The starting design was a three-helix minibinder directed at a bacterial transcriptional regulator of the GntR family.

Target sequence: MSNFGLQQNTSVPLYRQLKDKILSDISSGKLAEGEKIPTEIELSELYNISRITVRNAVKELVAEGYLVKKQGKGTFVCLPKIERKVVHLLSFTAACDANHLPTHSVVTRREILQDYRNARQLLELESDDSVLYIQRLRIAGDAPLMLENNYYSLKRLGFLQQEDLSGSLYQLLREKYAIVPTYAGETTVEMVRADSDSAPLLKQPPGEPLFLMKTLILDSQHQPIHYGEQYIVAERYTFSF

Starting binder sequence: MSDEELAEKFIETIRELFRELSNNGFSEELMERYSRKHQELIREFKRQGGKNEKVKFAVQLSIAVLIAIFYQFNGH

Co-folded model of the target and the binder:
């Protein structure tokens, strides 16, 4: 449980400061899912703020799905609900026009697969080639945007096993390897439900609807680079009242 | 325009984008054009009250697709 001096002399109300502190502890892992947080009295003493202020912060976190009260047992960290207000971050116009929302990627899996039939066929792999599978989580600020599942020819793109993939994959391909992702081949998009793999990585409830985009990416010579199965957190067009 | 027509326009814009990506490849100019087309459709959705569930789905789908393509090719 993080500790701090909250500041009474800012334009940010104390209950908002406490709410933000608890959210930071949840996102950083200092407060784990299922963990009991201190009582309202304990939080009031810990942060030297009124019980009413603590109650307001906790009430909002419960309403937003980050906490759940279990009568007689306490208040516990849980998965957030998807009905939060998200309008400020994910306006398509802002994301595309300005490109002002920096993202980064975390590699969550990097494996050689011997026989993944769909990818082998789409990538036109020869019989003695293998599939290099790389899964990356793309994150904007603290918010996961999508889970990227990419499949590559091991013969052609095996160097990706040793590369730092936290940044722009396509910039790496262009600048270091002269491979220029250019065209999208056949593409489908369908709705799926977040499973035991995708839900926790994307910070979505299990069973939450996601978009699954499957597409083949080709270089400037129309040769396959990778096949992708991208799970995308849909922006919710939700207005607060 | 009707809610059915508006939902169809969102979907057709996505189809056009993928035809362009298949035929002409990715470019920032392409993404700017499709961003503007989507902005116009979003403004019409808001003008109509922003409540039709079929149009809401089409909006969410188009945003998800465009975000995915944008970050796939730009990598920022």
């Amino acid at each position: 449980m993080s500790n701090f001096g909250l500041q009474q002399n800012t334009s940010v109300p104390l209950y908002r400061q406490l709410k933000d502190k608890i959210l930071s502890d949840i996102s950083s892992g200092k407060l784990a899912e299922g963990e009991k947080i201190p009582t309202e009295i304990e939080l009031s003493e810990l942060y030297n703020i009124s019980r009413i202020t603590v109650r307001n912060a906790v009430k909002e976190l419960v309403a937003e799905g980050y906490l759940v009260k279990k009568q007689g047992k306490g208040t516990f960290v849980c998965l957030p609900k998807i009905e939060r207000k998200v309008v400020h971050l994910l306006s398509f116009t802002a994301a595309c026009d300005a490109n002002h929302l920096p993202t980064h990627s975390v590699v969550t899996r990097r494996e050689i697969l011997q026989d993944y039939r769909n990818a082998r066929q789409l990538l036109e792999l020869e019989s003695d080639d293998s599939v290099l599978y790389i899964q990356r989580l793309r994150i904007a600020g603290d918010a996961p945007l999508m889970l990227e599942n990419n499949y590559y020819s091991l013969k052609r793109l095996g160097f990706l096993q040793q590369e730092d993939l936290s940044g722009s994959l396509y910039q790496l391909l262009r600048e270091k390897y002269a491979i220029v992702p250019t065209y999208a081949g056949e593409t489908t998009v369908e709705m799926v439900r977040a499973d035991s793999d995708s839900a926790p990585l994307l910070k979505q409830p299990p069973g939450e609807p996601l978009f699954l985009m499957k597409t083949l990416i080709l270089d400037s010579q129309h040769q396959p680079i990778h096949y992708g199965e991208q799970y995308i957190v849909a922006e919710r067009y939700t207005f607060s009242f | 325009m009707s809610d059915e027509e508006l939902a169809e326009k969102f979907i057709e814009t996505i189809r056009e984008l993928f035809r362009e990506l298949s035929n002409n490849g990715f470019s920032e100019e392409l993404m700017e054009r499709y961003s503007r087309k989507h902005q116009e459709l979003i403004r019409e959705f808001k003008r109509q009250g922003g409540k039709n569930e079929k149009v809401k789905f089409a909006v969410q789908l188009s945003i998800a697709v465009l975000i995915a393509i944008f970050y796939q090719f730009n990598g920022h």

The binder's third helix lay across a largely hydrophobic face of the target, with binder Phe57, Leu61 and Ala64 against target Phe211 and, further along, binder Tyr71 and Phe73 near target Met146 and Tyr170 respectively. Binder Leu21 and Phe26 made backbone hydrogen bonds to a target strand at Ala184 and Thr182, while the second helix met target Phe92 and Thr93.

All structures and binding changes described here were computed by a model, not measured. Each round edited the best design so far, called the reference, and was compared with it.

## Round 1: Ala64Trp and Phe73Leu

With Ala64Trp and Phe73Leu, the design scored far below the reference, and both edits were dropped. Binder Ala64 had rested on target Phe211, and binder Phe73 on target Tyr170, Pro181, Thr182 and Ile217. The variant could not be placed reliably, so its contacts were unknown. Tryptophan may have been too bulky for an alanine's space, or leucine too small to replace the ring, but the pairing left the cause open.

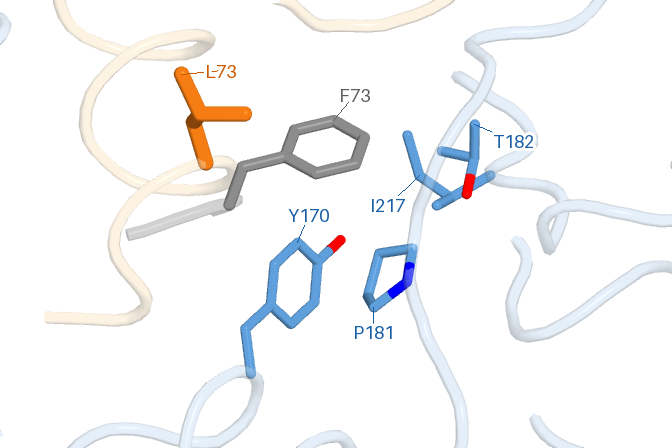
Phe73Leu beside target Tyr170, Pro181, Thr182 and Ile217, with the old side chain gray, the new one orange and target residues blue. Dashes in these pictures mark polar contacts in a single prediction; the text counts only contacts that most of the models share.

## Round 2: Ser22Lys and Tyr71Leu

Ser22Lys with Tyr71Leu was predicted to boost binding, and this design became the reference. Binder Tyr71 had contacted target Thr103, Arg138 and Met146 and hydrogen-bonded to the backbone of Leu101. Leucine gave up that bond but kept the packing, added target Leu145 and made a backbone hydrogen bond to Arg138. A branched aliphatic side chain may have fitted this patch more closely.

In the first helix, Lys22 only grazed target Tyr183 and Ala184, as serine had, though it also approached Glu186. Binder Val65 and Phe70 lost their packing against target Val189 and Ala95 respectively. Neither edit could be credited alone.

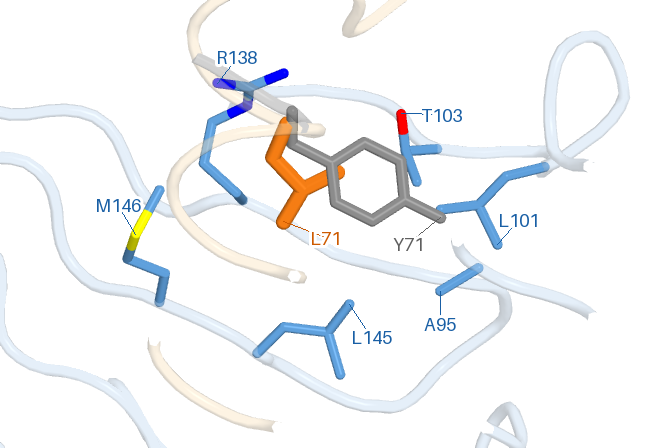
Tyr71Leu with target Leu101, Thr103, Arg138, Leu145 and Met146.

## Round 3: Leu61Gln

Leu61Gln scored level with the reference and was not kept. Glutamine lay against target Val189 and Phe211 just as leucine had in the third helix. Its methylene groups probably supplied enough nonpolar surface, even with a polar tip.

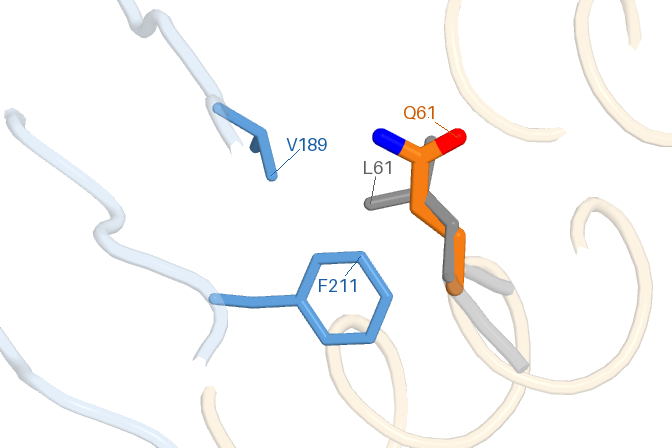
Leu61Gln with target Val189 and Phe211.

## Round 4: Lys46Glu and Ala68Lys

Predicted binding was about the same after Lys46Glu and Ala68Lys, so the reference stood. Position 46, in the second helix, touched target Phe241 with either charge. Binder Lys68 kept alanine's contacts with target Met213 and Ile232, reached Met146 and Gln230, and formed a salt bridge with Glu148. Nearby, however, binder Leu71 lost target Leu145 and its backbone bond to Arg138. Those losses, or the cost of partly burying a charge, may have offset the salt bridge.

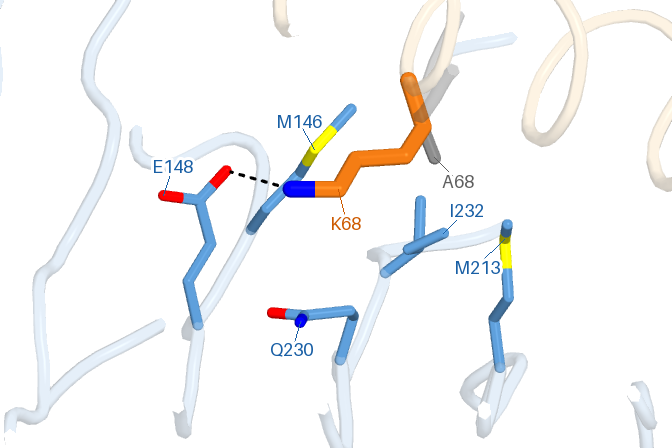
Ala68Lys with target Met146, Glu148, Met213, Gln230 and Ile232.

## Round 5: Leu61Phe and Leu71Ala

The design carrying Leu61Phe and Leu71Ala was predicted to bind worse and was set aside. Binder Phe61 had the same partners as leucine, target Val189 and Phe211. Binder Ala71 retained the backbone bond to target Arg138 but lost the side-chain packing against Thr103, Arg138, Leu145 and Met146. Emptying that patch seemed the likelier cause, although the larger ring at 61 could have contributed.

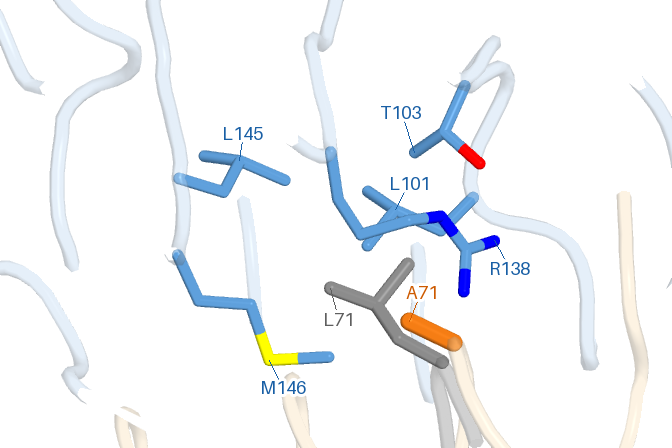
Leu71Ala with target Thr103, Arg138, Leu145 and Met146.

## Round 6: Leu21Met and Val59Ile

Together, Leu21Met and Val59Ile were predicted to diminish binding, and neither was carried forward. Binder Met21 preserved both the backbone hydrogen bond and the packing with target Ala184. In the third helix, Val59 had touched target Phe239, whereas isoleucine found no consistent partner. That loss may have mattered, but a poorer fit of the flexible methionine could not be excluded.

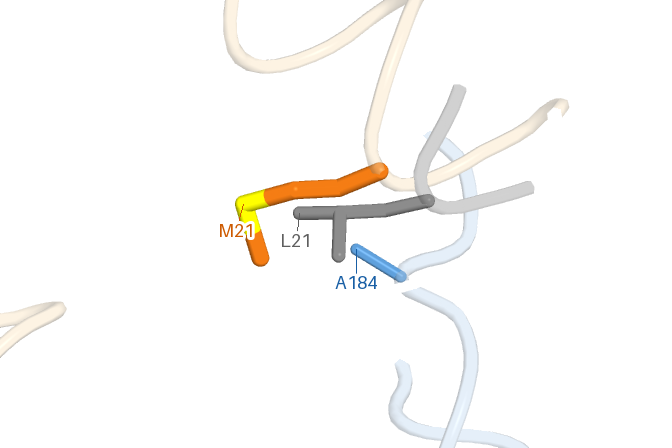
Leu21Met with target Ala184.

## Round 7: Gln72Ser

Gln72Ser made little difference to predicted binding and was not adopted. Near the end of the third helix, glutamine had only brushed target Arg138, Tyr170, Met213, Ile217, His226 and Gln230. Serine settled against Tyr170, the binder shifted, and its Leu71 lost target Leu145. The glutamine amide apparently contributed little here.

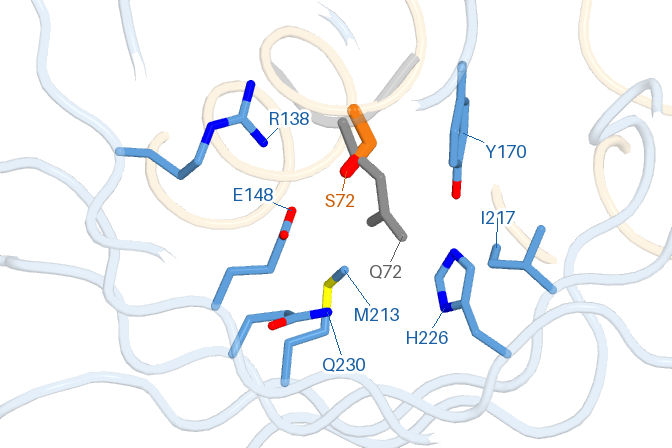
Gln72Ser with target Arg138, Tyr170, Met213, Ile217, His226 and Gln230.

## Round 8: Val65Ala

The Val65Ala variant scored about the same as the reference, which stayed in place. Binder Val65 had made only slight contact with target Val189, and alanine made none that persisted. Trimming so marginal a contact probably cost little.

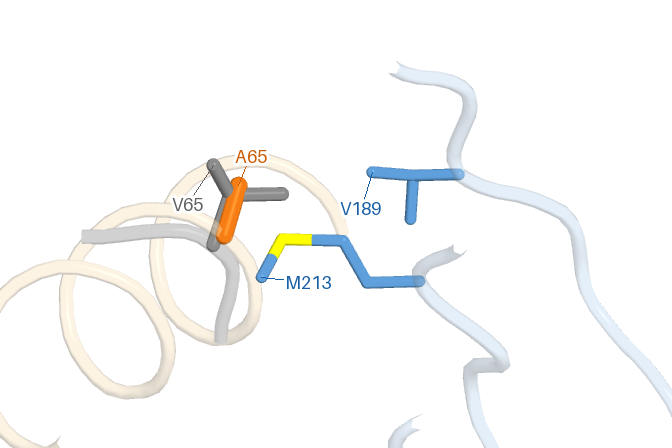
Val65Ala with target Val189 and Met213.

## Round 9: Ile63Met

Ile63Met left predicted binding essentially unchanged and was not retained. Binder Ile63, in the third helix, had packed against target Phe92 and Tyr237. Methionine kept both and also reached Ser91, suggesting that either hydrophobic side chain covered the aromatic rings adequately.

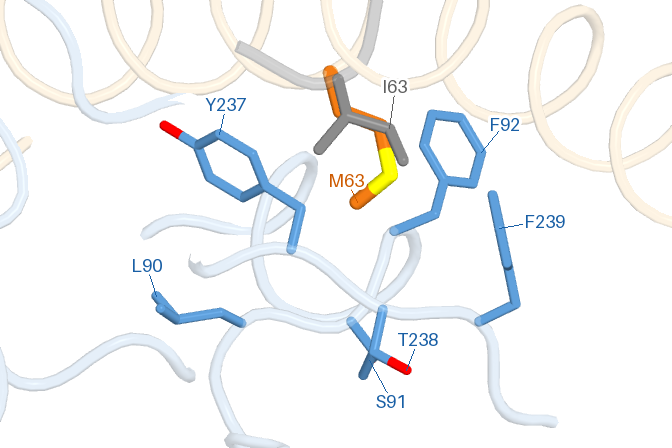
Ile63Met with target Ser91, Phe92 and Tyr237.

## Round 10: Met31Asn and Ala64Glu

After Met31Asn and Ala64Glu, the design was predicted to bind far worse, and it was discarded. Position 31, in the second helix, lacked a lasting target contact with either residue. Binder Glu64 formed a salt bridge with target Arg84 and stayed on Phe211, but lost alanine's contact with Ile232. The binder moved, its Leu61 leaving target Val189 and its Leu71 leaving Thr103 and Arg138.

A larger, charged side chain probably disturbed the close approach of the third helix. This agreed with the tryptophan result in round 1, although neither edit at 64 was tested alone.

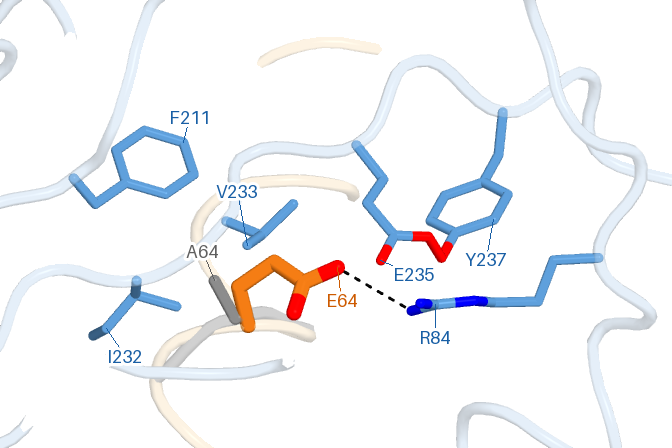
Ala64Glu with target Arg84, Phe211 and Ile232.

## Round 11: Ile42Met

Ile42Met scored above the reference and replaced it. Binder Ile42, in the second helix, had rested against target Phe241, while methionine showed no consistent target contact in this model. The contacts did not explain the gain.

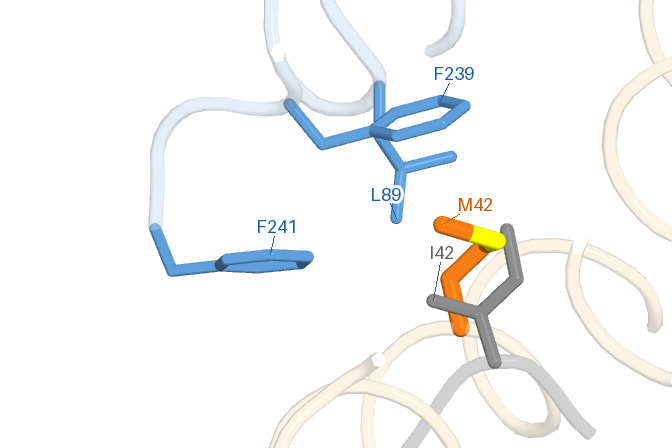
Ile42Met with target Leu89, Phe239 and Phe241.

## Round 12: Phe70Trp

With Phe70Trp, the design was predicted to bind about as well as the reference, and phenylalanine was kept. Binder Phe70 had lain against target Asn99, His100 and Leu101, whereas tryptophan met Cys96 and Thr103. Elsewhere, binder Lys22 gained a salt bridge with target Glu186, and binder Ser35 touched target Phe92. The larger ring seemed to exchange one set of neighbours for another without net benefit.

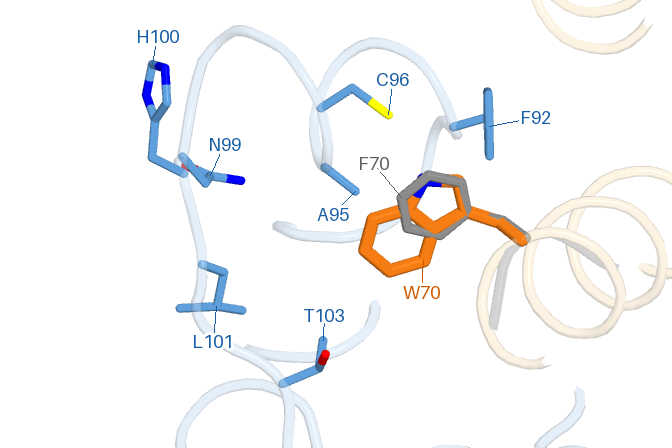
Phe70Trp with target Cys96, Asn99, His100, Leu101 and Thr103.

## Round 13: Phe57Tyr and Asn74Ala

Phe57Tyr plus Asn74Ala scored on a par with the reference, and neither edit was taken up. Binder Tyr57 covered target Met191 and Phe211 as phenylalanine had, so the site apparently had room for a hydroxyl. Binder Asn74 had only skimmed target Asn99, and alanine gave up that faint contact.

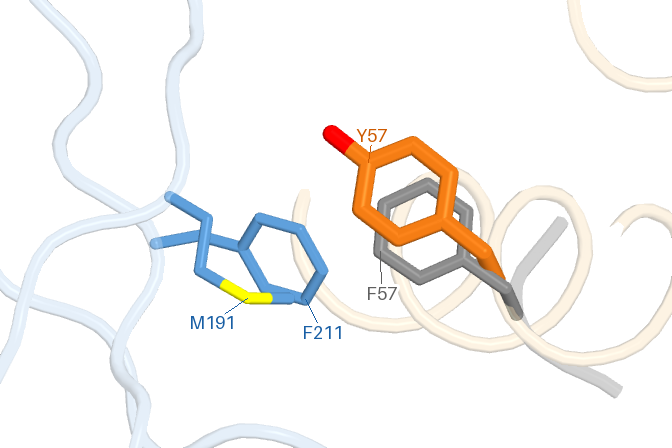
Phe57Tyr with target Met191 and Phe211.

## Round 14: Met31Tyr and Gln72Met

The combination of Met31Tyr and Gln72Met was predicted to bind better and became the reference. Binder Met31 had lacked a regular target partner, but tyrosine hydrogen-bonded to the backbone of target Ala95. Binder Met72 replaced glutamine's scattered light contacts with packing against target Ile217. Binder Phe18 also gained target Met213, while binder Leu71 lost target Leu145.

Since serine at 72 had been neutral, any benefit there plausibly came from adding a longer nonpolar side chain. The new hydrogen bond was an equally reasonable explanation, and the two were not separated.

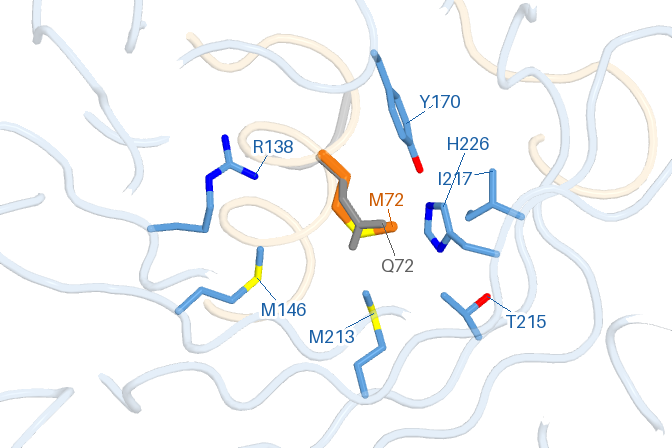
Gln72Met with target Arg138, Tyr170, Met213, Ile217 and His226.

## Round 15: Lys56Arg and His76Leu

Lys56Arg and His76Leu brought no clear change in predicted binding, leaving the reference as it was. Binder Arg56 lightly touched target Tyr237 and Phe239, where lysine had made no stable contact. At the binder's C terminus, Leu76 kept histidine's backbone bond to target Thr103 and added one to Arg138, but both it and binder Gly75 lost their bonds to target Ser168. The tail appeared to have traded comparable interactions.

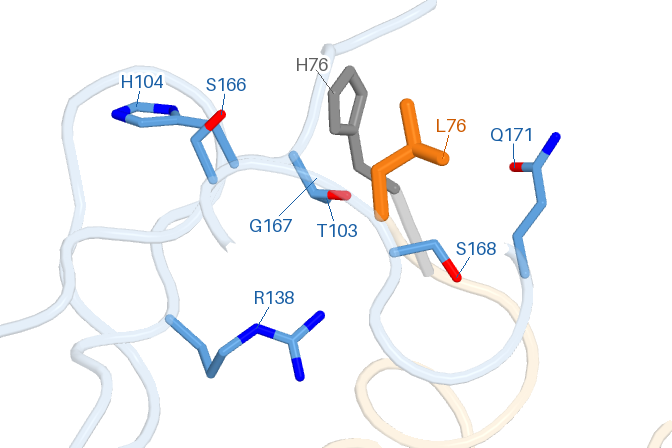
His76Leu with target Thr103, Arg138 and Ser168.

## The final design

The best design came from round 14 and carried Ser22Lys, Met31Tyr, Ile42Met, Tyr71Leu and Gln72Met. It scored far above the starting design, and its interface was predicted with confidence. In this model, binder Met42 packed against target Phe92.

Final binder sequence: MSDEELAEKFIETIRELFRELKNNGFSEELYERYSRKHQELMREFKRQGGKNEKVKFAVQLSIAVLIAIFLMFNGH

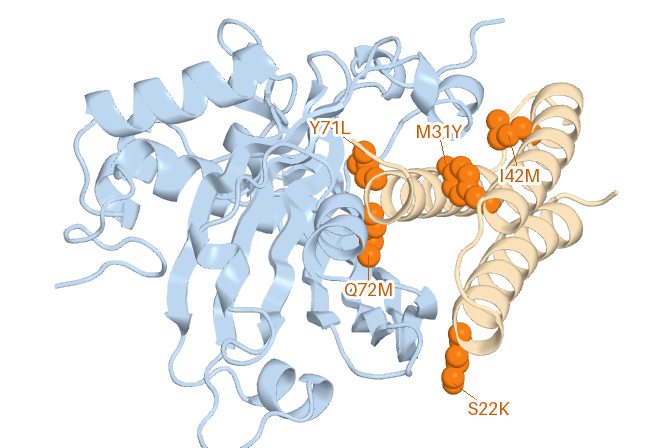
The final complex, with the target pale blue, the binder pale orange and side chains that differ from the start shown as orange spheres.

## What the target wants

The predictions favored a mostly nonpolar third helix lying close against the target. Binder Phe57, Leu61 and Ala64 covered target Phe211 and its neighbours, Ile63 met target Phe92, and Ile67 and Ala68 met target Ile232. Further along, the preferred arrangement had leucine at 71 against target Thr103, Arg138 and Met146, methionine at 72 against Ile217, and phenylalanine at 73 against Tyr170 and Pro181.

Outside that helix, the favored design kept the backbone bonds from binder Leu21 and Phe26 to the target strand, with tyrosine at 31 bonding to target Ala95 and methionine at 42. Only the edit at 42 was shown to help on its own.

Binder positions 57, 61, 63, 65, 68 and 70 tolerated at least some substitution, and new salt bridges did not ensure better predicted binding. The predictions argued against bulk or charge at 64 and alanine at 71, and gave reason for caution over Phe73Leu, Leu21Met and Val59Ile, though each of these warnings came from paired edits.